Engineer: The site on our target, a DUF2958 domain-containing protein from Coriobacteriia, mixes aromatic and aliphatic side chains with polar and acidic ones. How does a helical minibinder cover the greasy parts while accommodating their neighbors?

The target sequence: MPSGPMDEGSEEMQKLVTKAIEGKAPALYETDIEGRDPFEAVAVAHYFSVFNGWDWYMTEYDPASRMAYGFVNGLEGEFGYFSIAEFEQANKAAGFELIERDAYWRPRRLSDIDRIG

The starting binder: DDRRSEDVRERQREFVERIYNAYREAKGGKELDEEDLDEMLKILEHVFSEYFFKIVLKVASTGAKTKEEFMDKLTEEFLEEFKEILKELEKRR

This is the structural model for those sequences.
């Protein structure tokens, strides 16, 4: 990690999981409802990489392990796990938000997200 | 922030173009068919999913002074990893 100043002049990193997100997110496995279309799950948070353009839509989160589950919209879309701790470690190493939390995100079902599909 | 969004999209577009050109060169400069493009994208996805964190830490150790320098080095390291994986796959054929 370079220790020099950030280009934006900001000294503070964005939180990737806020108290609001933590309070809204189901625990791991809670959206795995038998007979239900998995795309009906609510994305309580959205993250994106300013480097590769990947999107992560969090539908479940465990504060203890800091693991999330949801829809990973990379070059191809698939459900998967992702580590908030790893995202934070990458941002800290880079010295800026290589992976950003979408600050304007409002919870909505995966099926309602235009970028998925 | 529209300026950041436009800069990000331009960088991503340039990166994808470099990946495409590197892949074409490895295939002898031919026009890529659908199977070629599928292989190219699978290799790129593999690099992003399996090497992202490791490459970020490697670039961080080089002492980049600015966000722009960090992003440039990151682009170069991802492109190099893509080329190495492609080279390894071609050896096994």
């Amino acid at each position: 990690m370079p220790s020099g100043p950030m280009d934006e002049g900001s000294e503070e990193m964005q939180k990737l999981v806020t108290k609001a997100i933590e309070g809204k997110a189901p625990a791991l496995y809670e959206t795995d409802i038998e007979g239900r279309d998995p795309f009906e799950a609510v994305a309580v948070a959205h993250y994106f990489s300013v480097f590769n353009g990947w999107d992560w839509y969090m539908t479940e989160y465990d504060p203890a392990s800091r693991m999330a589950y949801g829809f990973v919209n990379g070059l191809e879309g698939e459900f998967g796990y992702f580590s908030i701790a790893e995202f934070e470690q990458a941002n800290k190493a880079a010295g800026f938000e290589l992976i950003e939390r979408d600050a304007y995100w409002r919870p909505r079902r995966l099926s309602d997200i235009d970028r998925i599909g | 922030d529209d300026r950041r969004s436009e800069d990000v999209r331009e960088r991503q577009r340039e990166f994808v173009e470099r990946i495409y050109n590197a892949y074409r060169e490895a295939k002898g400069g031919k026009e890529l068919d659908e199977e070629d493009l599928d292989e190219m994208l699978k290799i790129l996805e593999h690099v992003f999913s399996e090497y992202f964190f490791k490459i970020v830490l490697k670039v961080a150790s080089t002492g980049a002074k600015t966000k722009e320098e960090f992003m440039d080095k990151l682009t170069e390291e991802f492109l190099e990893e893509f080329k190495e994986i492609l080279k390894e796959l071609e050896k096994r054929r």

Analyst: All the structures and outcomes here are computed, not measured, with each effect judged at the predicted interface. The binder starts with helix 1 against the target's loop at V50 and N52. Helix 2 runs from the target's W54 and L75 to A90 and A93, and helix 3 covers its F51, F96 and L98.

Engineer: The first trial pairs E45Q with F48Q in binder helix 2. Is the predicted effect on affinity enhancing, neutral or detrimental?

Analyst: Enhancing, and this becomes the parent. Binder E45 sits near the target's E78, acid against acid, whereas neutral Q45 hydrogen-bonds to it. Binder F48 rests on the target's F51, N52 and W54; Q48 keeps W54 and hydrogen-bonds to N52. Elsewhere, binder D2 gains a salt bridge to target R115. Amides plausibly suit this partly polar patch, though neither change can take the credit alone.

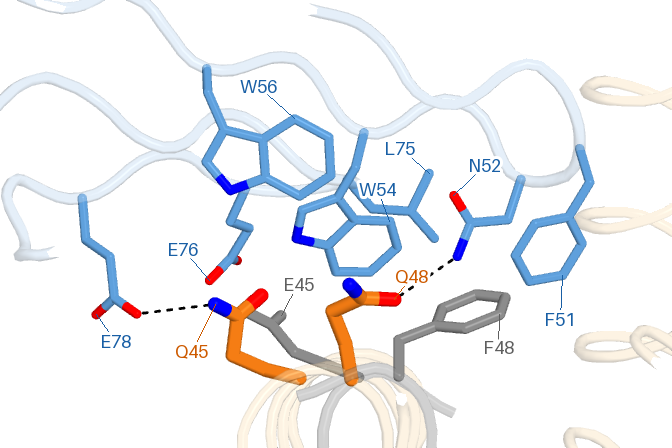
E45Q and F48Q near target N52, W54 and E78, with old side chains gray, new ones orange and target residues blue. These views use one predicted model apiece and draw its polar contacts as dashes; the text follows the consensus of the predictions, so the two can differ.

Engineer: Suppose M71L goes into helix 3. What happens to predicted binding?

Analyst: It stays put, and so does the parent. Methionine touches the target's V50, F51 and F96, while the shorter leucine keeps V50 and F96. Either hydrophobic side chain seems adequate.

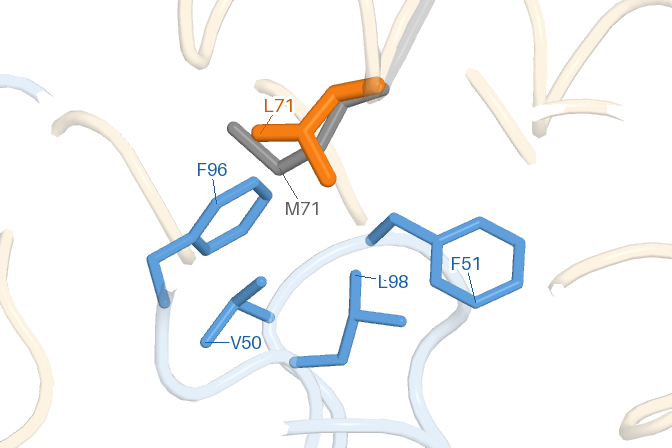
M71L beside target V50, F51, F96 and L98.

Engineer: Are R3E, Q12N, F15Y and K67R together predicted to improve on the parent?

Analyst: No, a step backward. Binder position 3 leaves target Y104, and Y15 loses the phenylalanine's hold on target F51 and N52. Binder Q12 hydrogen-bonds to the target's S49 backbone, but N12 only grazes N52. Position 67 stays on target F96. The loosening of the binder's N-terminal region probably outweighs new hydrogen bonds from its Q45 and Q48.

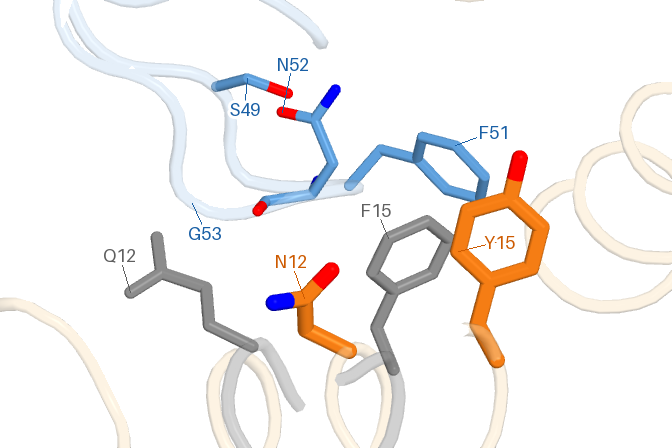
Q12N and F15Y near target S49, F51, N52 and G53.

Engineer: Predicted gain, loss or no change from Q12N with Q45K?

Analyst: Loss. Binder K45 turns the hydrogen bond with target E78 into a salt bridge, which looks attractive. But N12 again lacks the bond to the target's S49 backbone, and binder F15 and V16 lose their contacts. Helix 1 may be the trouble, although the lysine could also contribute.

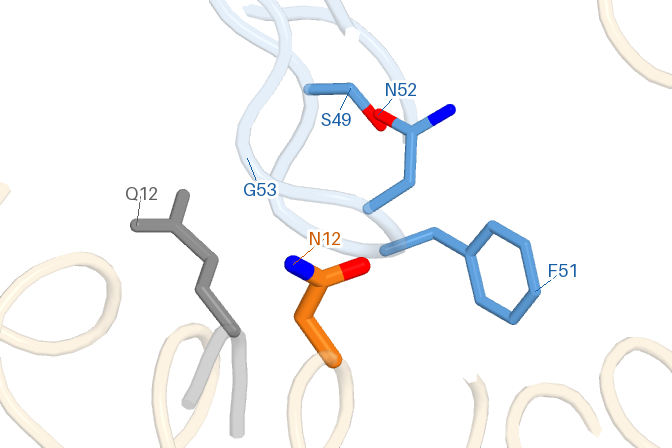
Q12N beside target S49, F51, N52 and G53.

Engineer: True or false: D2N, in the binder's N-terminal loop, strengthens predicted binding.

Analyst: False; it is essentially unchanged, so the parent stays. The salt bridge to target R115 disappears, and asparagine finds no lasting partner. A charge pair on a flexible end may be worth little, since water competes for both groups.

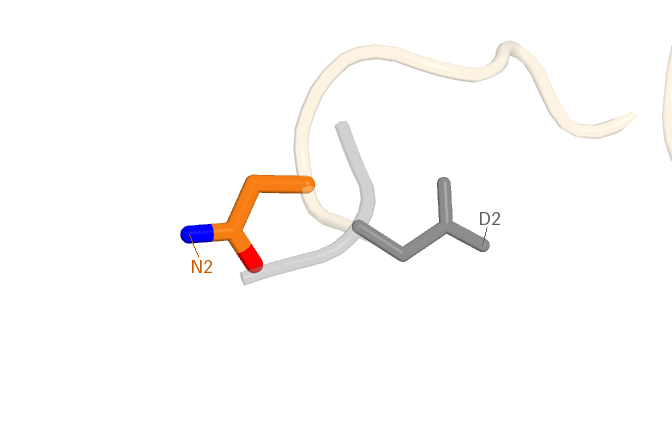
D2N, with the old binder overlaid on the new pose and no target residue near enough to draw.

Engineer: How would you classify the predicted effect of L41K, F53V, K67E and M71L together?

Analyst: Enhancing, and all four carry forward. In helix 2, K41 lies on the target's L75 and E76 as leucine did, now bringing positive charge near an acid. V53 touches target E86 and Q89, where phenylalanine touched Q89 and A90. In helix 3, E67 stays on target F96, L71 gives up F51, and binder F70 picks up L98. M71L was neutral alone, so the benefit probably involves the other changes.

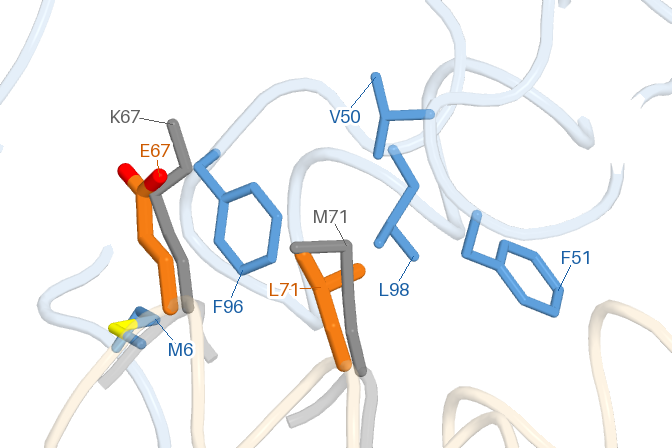
M71L and K67E near target V50, F51 and F96.

Engineer: If F15M and E67R come next, what is binding expected to do?

Analyst: It decreases. Binder M15 still meets the target's F51 and N52, and R67 still meets F96, so the contacts don't explain it. Losing a rigid ring or reversing a charge could each matter.

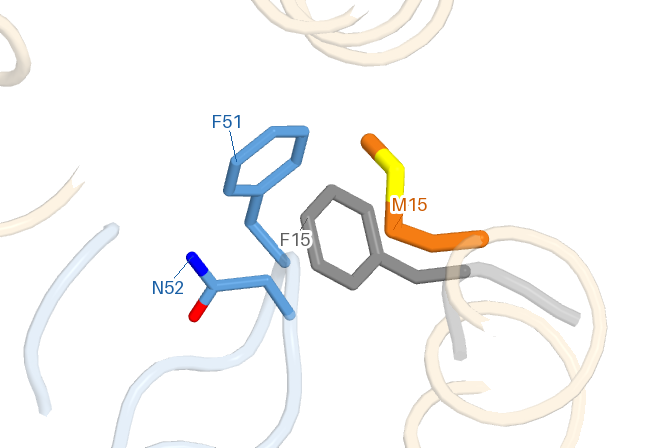
F15M against target F51 and N52.

Engineer: Is D38S, in helix 2, a predicted improvement on the parent?

Analyst: No, roughly equal, and it isn't kept. Binder D38 lies near the target's E76, and serine removes that pairing of like charges without forming a steady contact. The repulsion is apparently mild.

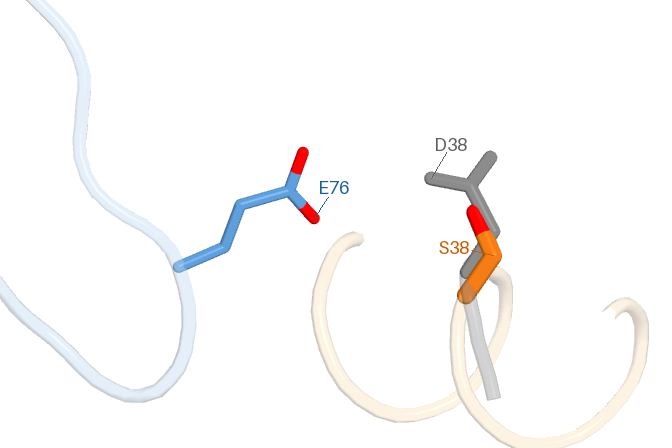
D38S near target E76.

Engineer: What about Q12S in helix 1: a predicted gain, loss or no change?

Analyst: Gain, giving a new parent. Glutamine bonds to the target's S49 backbone and leans on N52 and G53. Serine instead hydrogen-bonds to the G53 backbone. Asparagine is also shorter than glutamine, yet makes no such bond in either of its trials, so the advantage probably comes from a compact polar group placed to meet the loop.

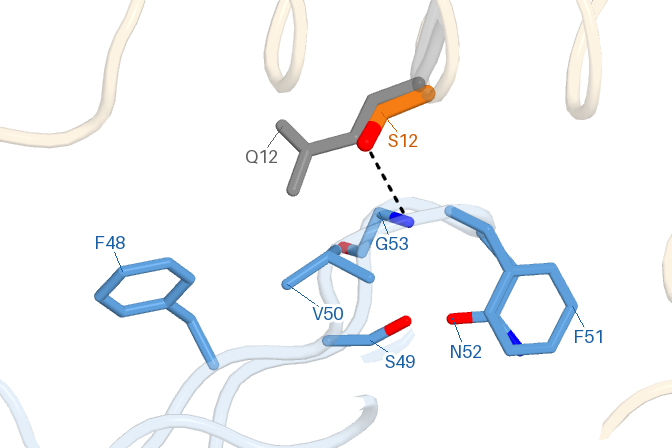
Q12S beside the target segment from F48 to G53.

Engineer: True or false: V8I in helix 1 with K42R in helix 2 strengthens predicted binding.

Analyst: False; it gets weaker. Binder I8 touches the target's F48 and V50, just as valine does, and neither residue at position 42 holds on to the target. However, binder S12 moves its backbone bond from target G53 to N52, and binder F52 loses target F51. The extra bulk may disturb the fit nearby.

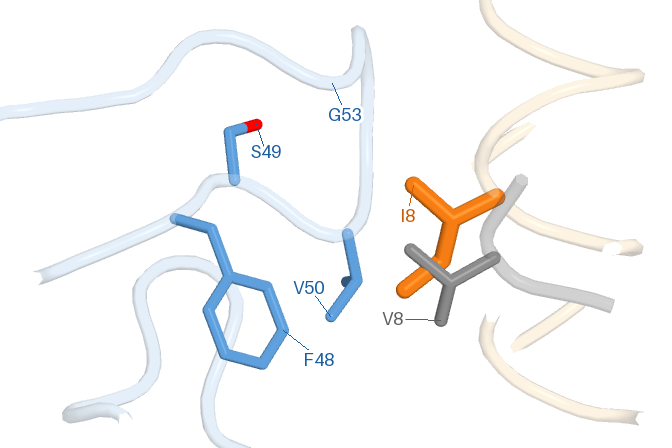
V8I beside target F48, S49, V50 and G53.

Engineer: Classify the predicted effect of R4A, F15L, A60V and E67D.

Analyst: Strongly detrimental. Binder R4 lies against target F48 and forms a salt bridge with D55, and alanine does neither. L15 keeps target F51 but loses N52, while V60 and D67 retain A93 and F96 respectively. Binder S12 again switches partners. Removing the arginine, which offers both a long packing surface and a charge, is a plausible cause, but it isn't isolated.

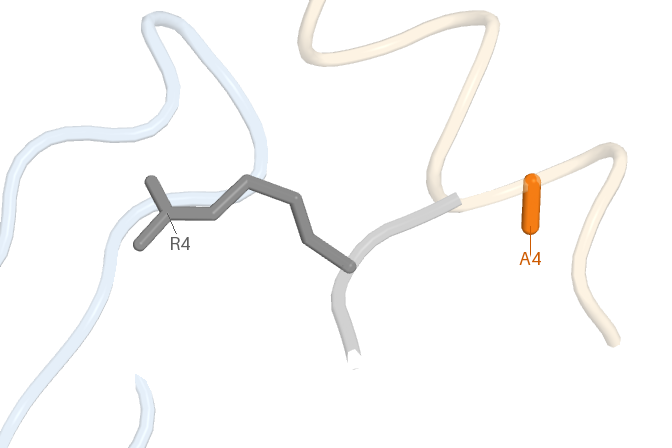
R4A, with the old binder superimposed on the new pose and no target residue close enough to show.

Engineer: Say we introduce D38N, G63V, E67R and L74F. Where does predicted binding go?

Analyst: It falls sharply. Binder N38 only brushes target E76, and R67 remains on F96. In helix 3, L74 bridges the target's F51 and L98, but the larger phenylalanine keeps only F51. Position 63 has no stable target contact either way, though valine may strain a loop that glycine lets bend. Any of these could share the blame.

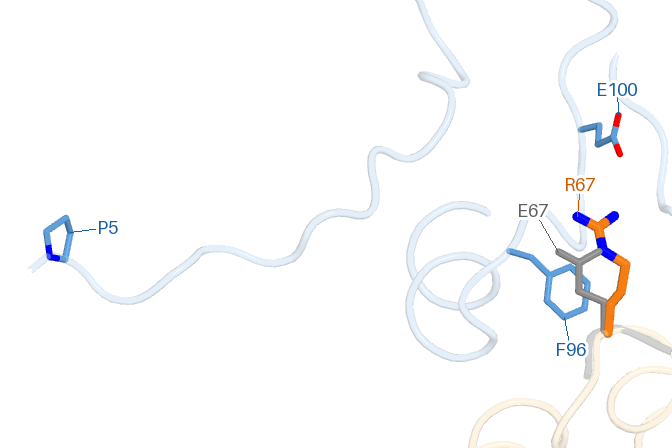
E67R near target P5, F96 and E100.

Engineer: Is the variant with V8F, L44I, Q45R and F52P predicted to beat the parent?

Analyst: No, a long step backward, and the pose shifts. Binder F52 nestles among the target's F51, A90, L98 and I99. Proline loses them all and, lacking a backbone NH, probably disrupts helix 2. Binder I44 loses target W54, and F8 trades target F48 for S49 and G53. Binder Q45 is by now only loosely engaged, and R45 forms a salt bridge with target E78, but that doesn't rescue the combination.

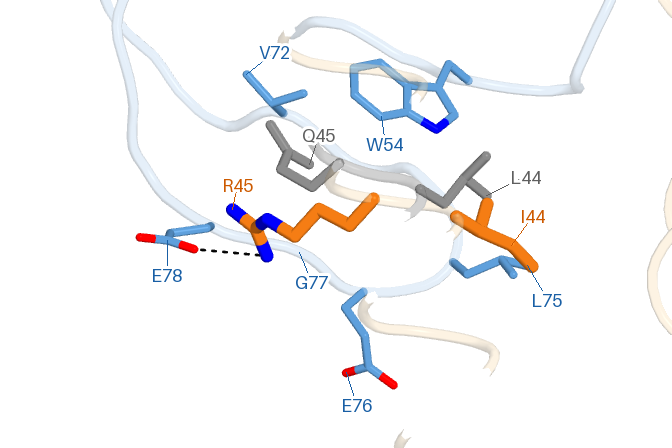
Q45R and L44I near target W54, L75, E76 and E78.

Engineer: Now V8I alone: is the prediction gain, loss or no change?

Analyst: Loss, so this change is unfavorable even without K42R. It keeps the target's F48 and V50, yet binder S12 again exchanges target G53 for N52, and a new salt bridge from binder K41 to target E76 doesn't compensate. One added carbon may be enough to alter how helix 1 sits.

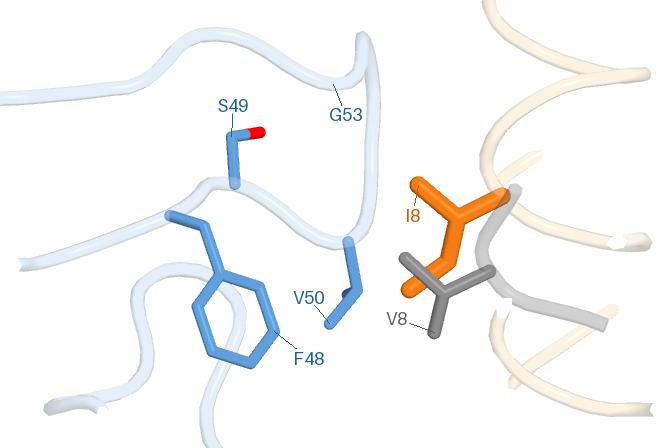
V8I alone, near target F48, V50 and G53.

Engineer: True or false: V8I with F70L in helix 3 strengthens predicted binding.

Analyst: False; it gets much weaker. Binder I8 keeps its contacts and S12 switches as before. Binder F70 spans the target's A94, F96 and L98, whereas leucine misses L98. The drop exceeds that of V8I alone, suggesting that this patch needs the ring's breadth.

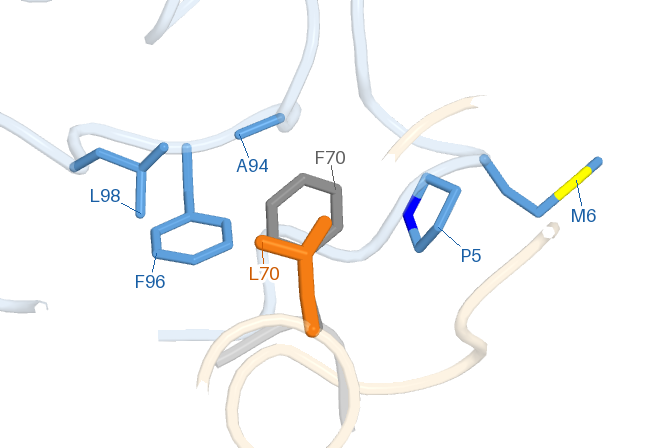
F70L against target A94, F96 and L98.

Engineer: Are L44I and E67D together predicted to be enhancing, neutral or detrimental?

Analyst: Detrimental. Binder L44 touches the target's W54 and L75, but isoleucine, branching closer to the backbone, again keeps only L75. Binder D67 stays on target F96, and binder F52 loses target F51. Aspartate also favors helices less than glutamate does, so either change could be responsible.

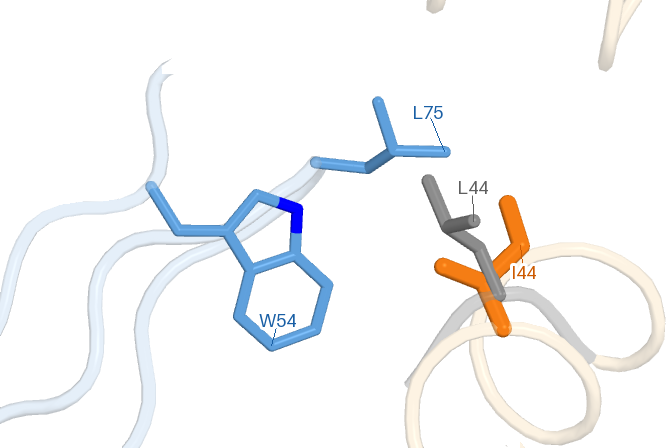
L44I beside target W54 and L75.

Engineer: Which design comes out best overall?

Analyst: The parent from the Q12S trial, which also carries L41K, E45Q, F48Q, F53V, K67E and M71L. It is predicted to bind far better than the start, with a confidently modelled interface.

Its sequence: DDRRSEDVRERSREFVERIYNAYREAKGGKELDEEDLDEMKKILQHVQSEYFVKIVLKVASTGAKTEEEFLDKLTEEFLEEFKEILKELEKRR

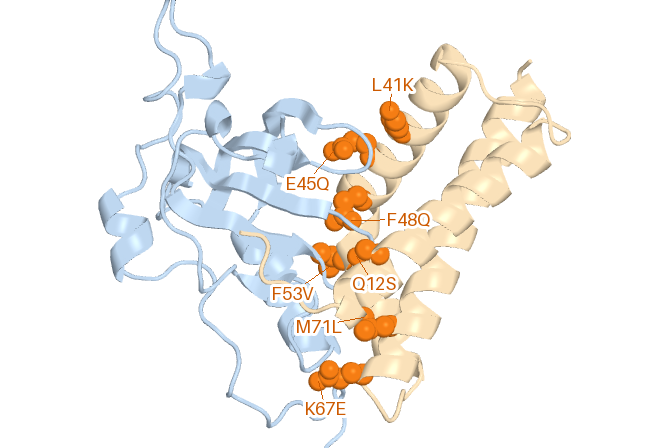
The final complex, with the target pale blue, the binder pale orange and side chains that differ from the start as orange spheres.

Engineer: So what does this target want from a binder?

Analyst: The predictions favor close-fitting hydrophobic cover over the target's F51, F96 and L98, supplied by aromatic binder residues F15, F52 and F70, leucine at 74, and leucine or methionine at 71. Binder L44 covers the target's W54 and L75. Near the target's loop, they favor small binder residues: valine at 8 and serine at 12, bonded to the target's G53 backbone.

Evidence from combined changes also favors binder R4 against target F48 and D55, glutamines at 45 and 48, and the set of K41, V53 and E67. The charges at binder positions 2 and 38 seem to matter little.

The predictions argue against enlarging binder position 8 and, less directly, against shrinking 70, isoleucine at 44 and proline in helix 2. Every variant that gains a salt bridge to target E78 fares worse overall, so such a bridge is no reason to sacrifice fit elsewhere.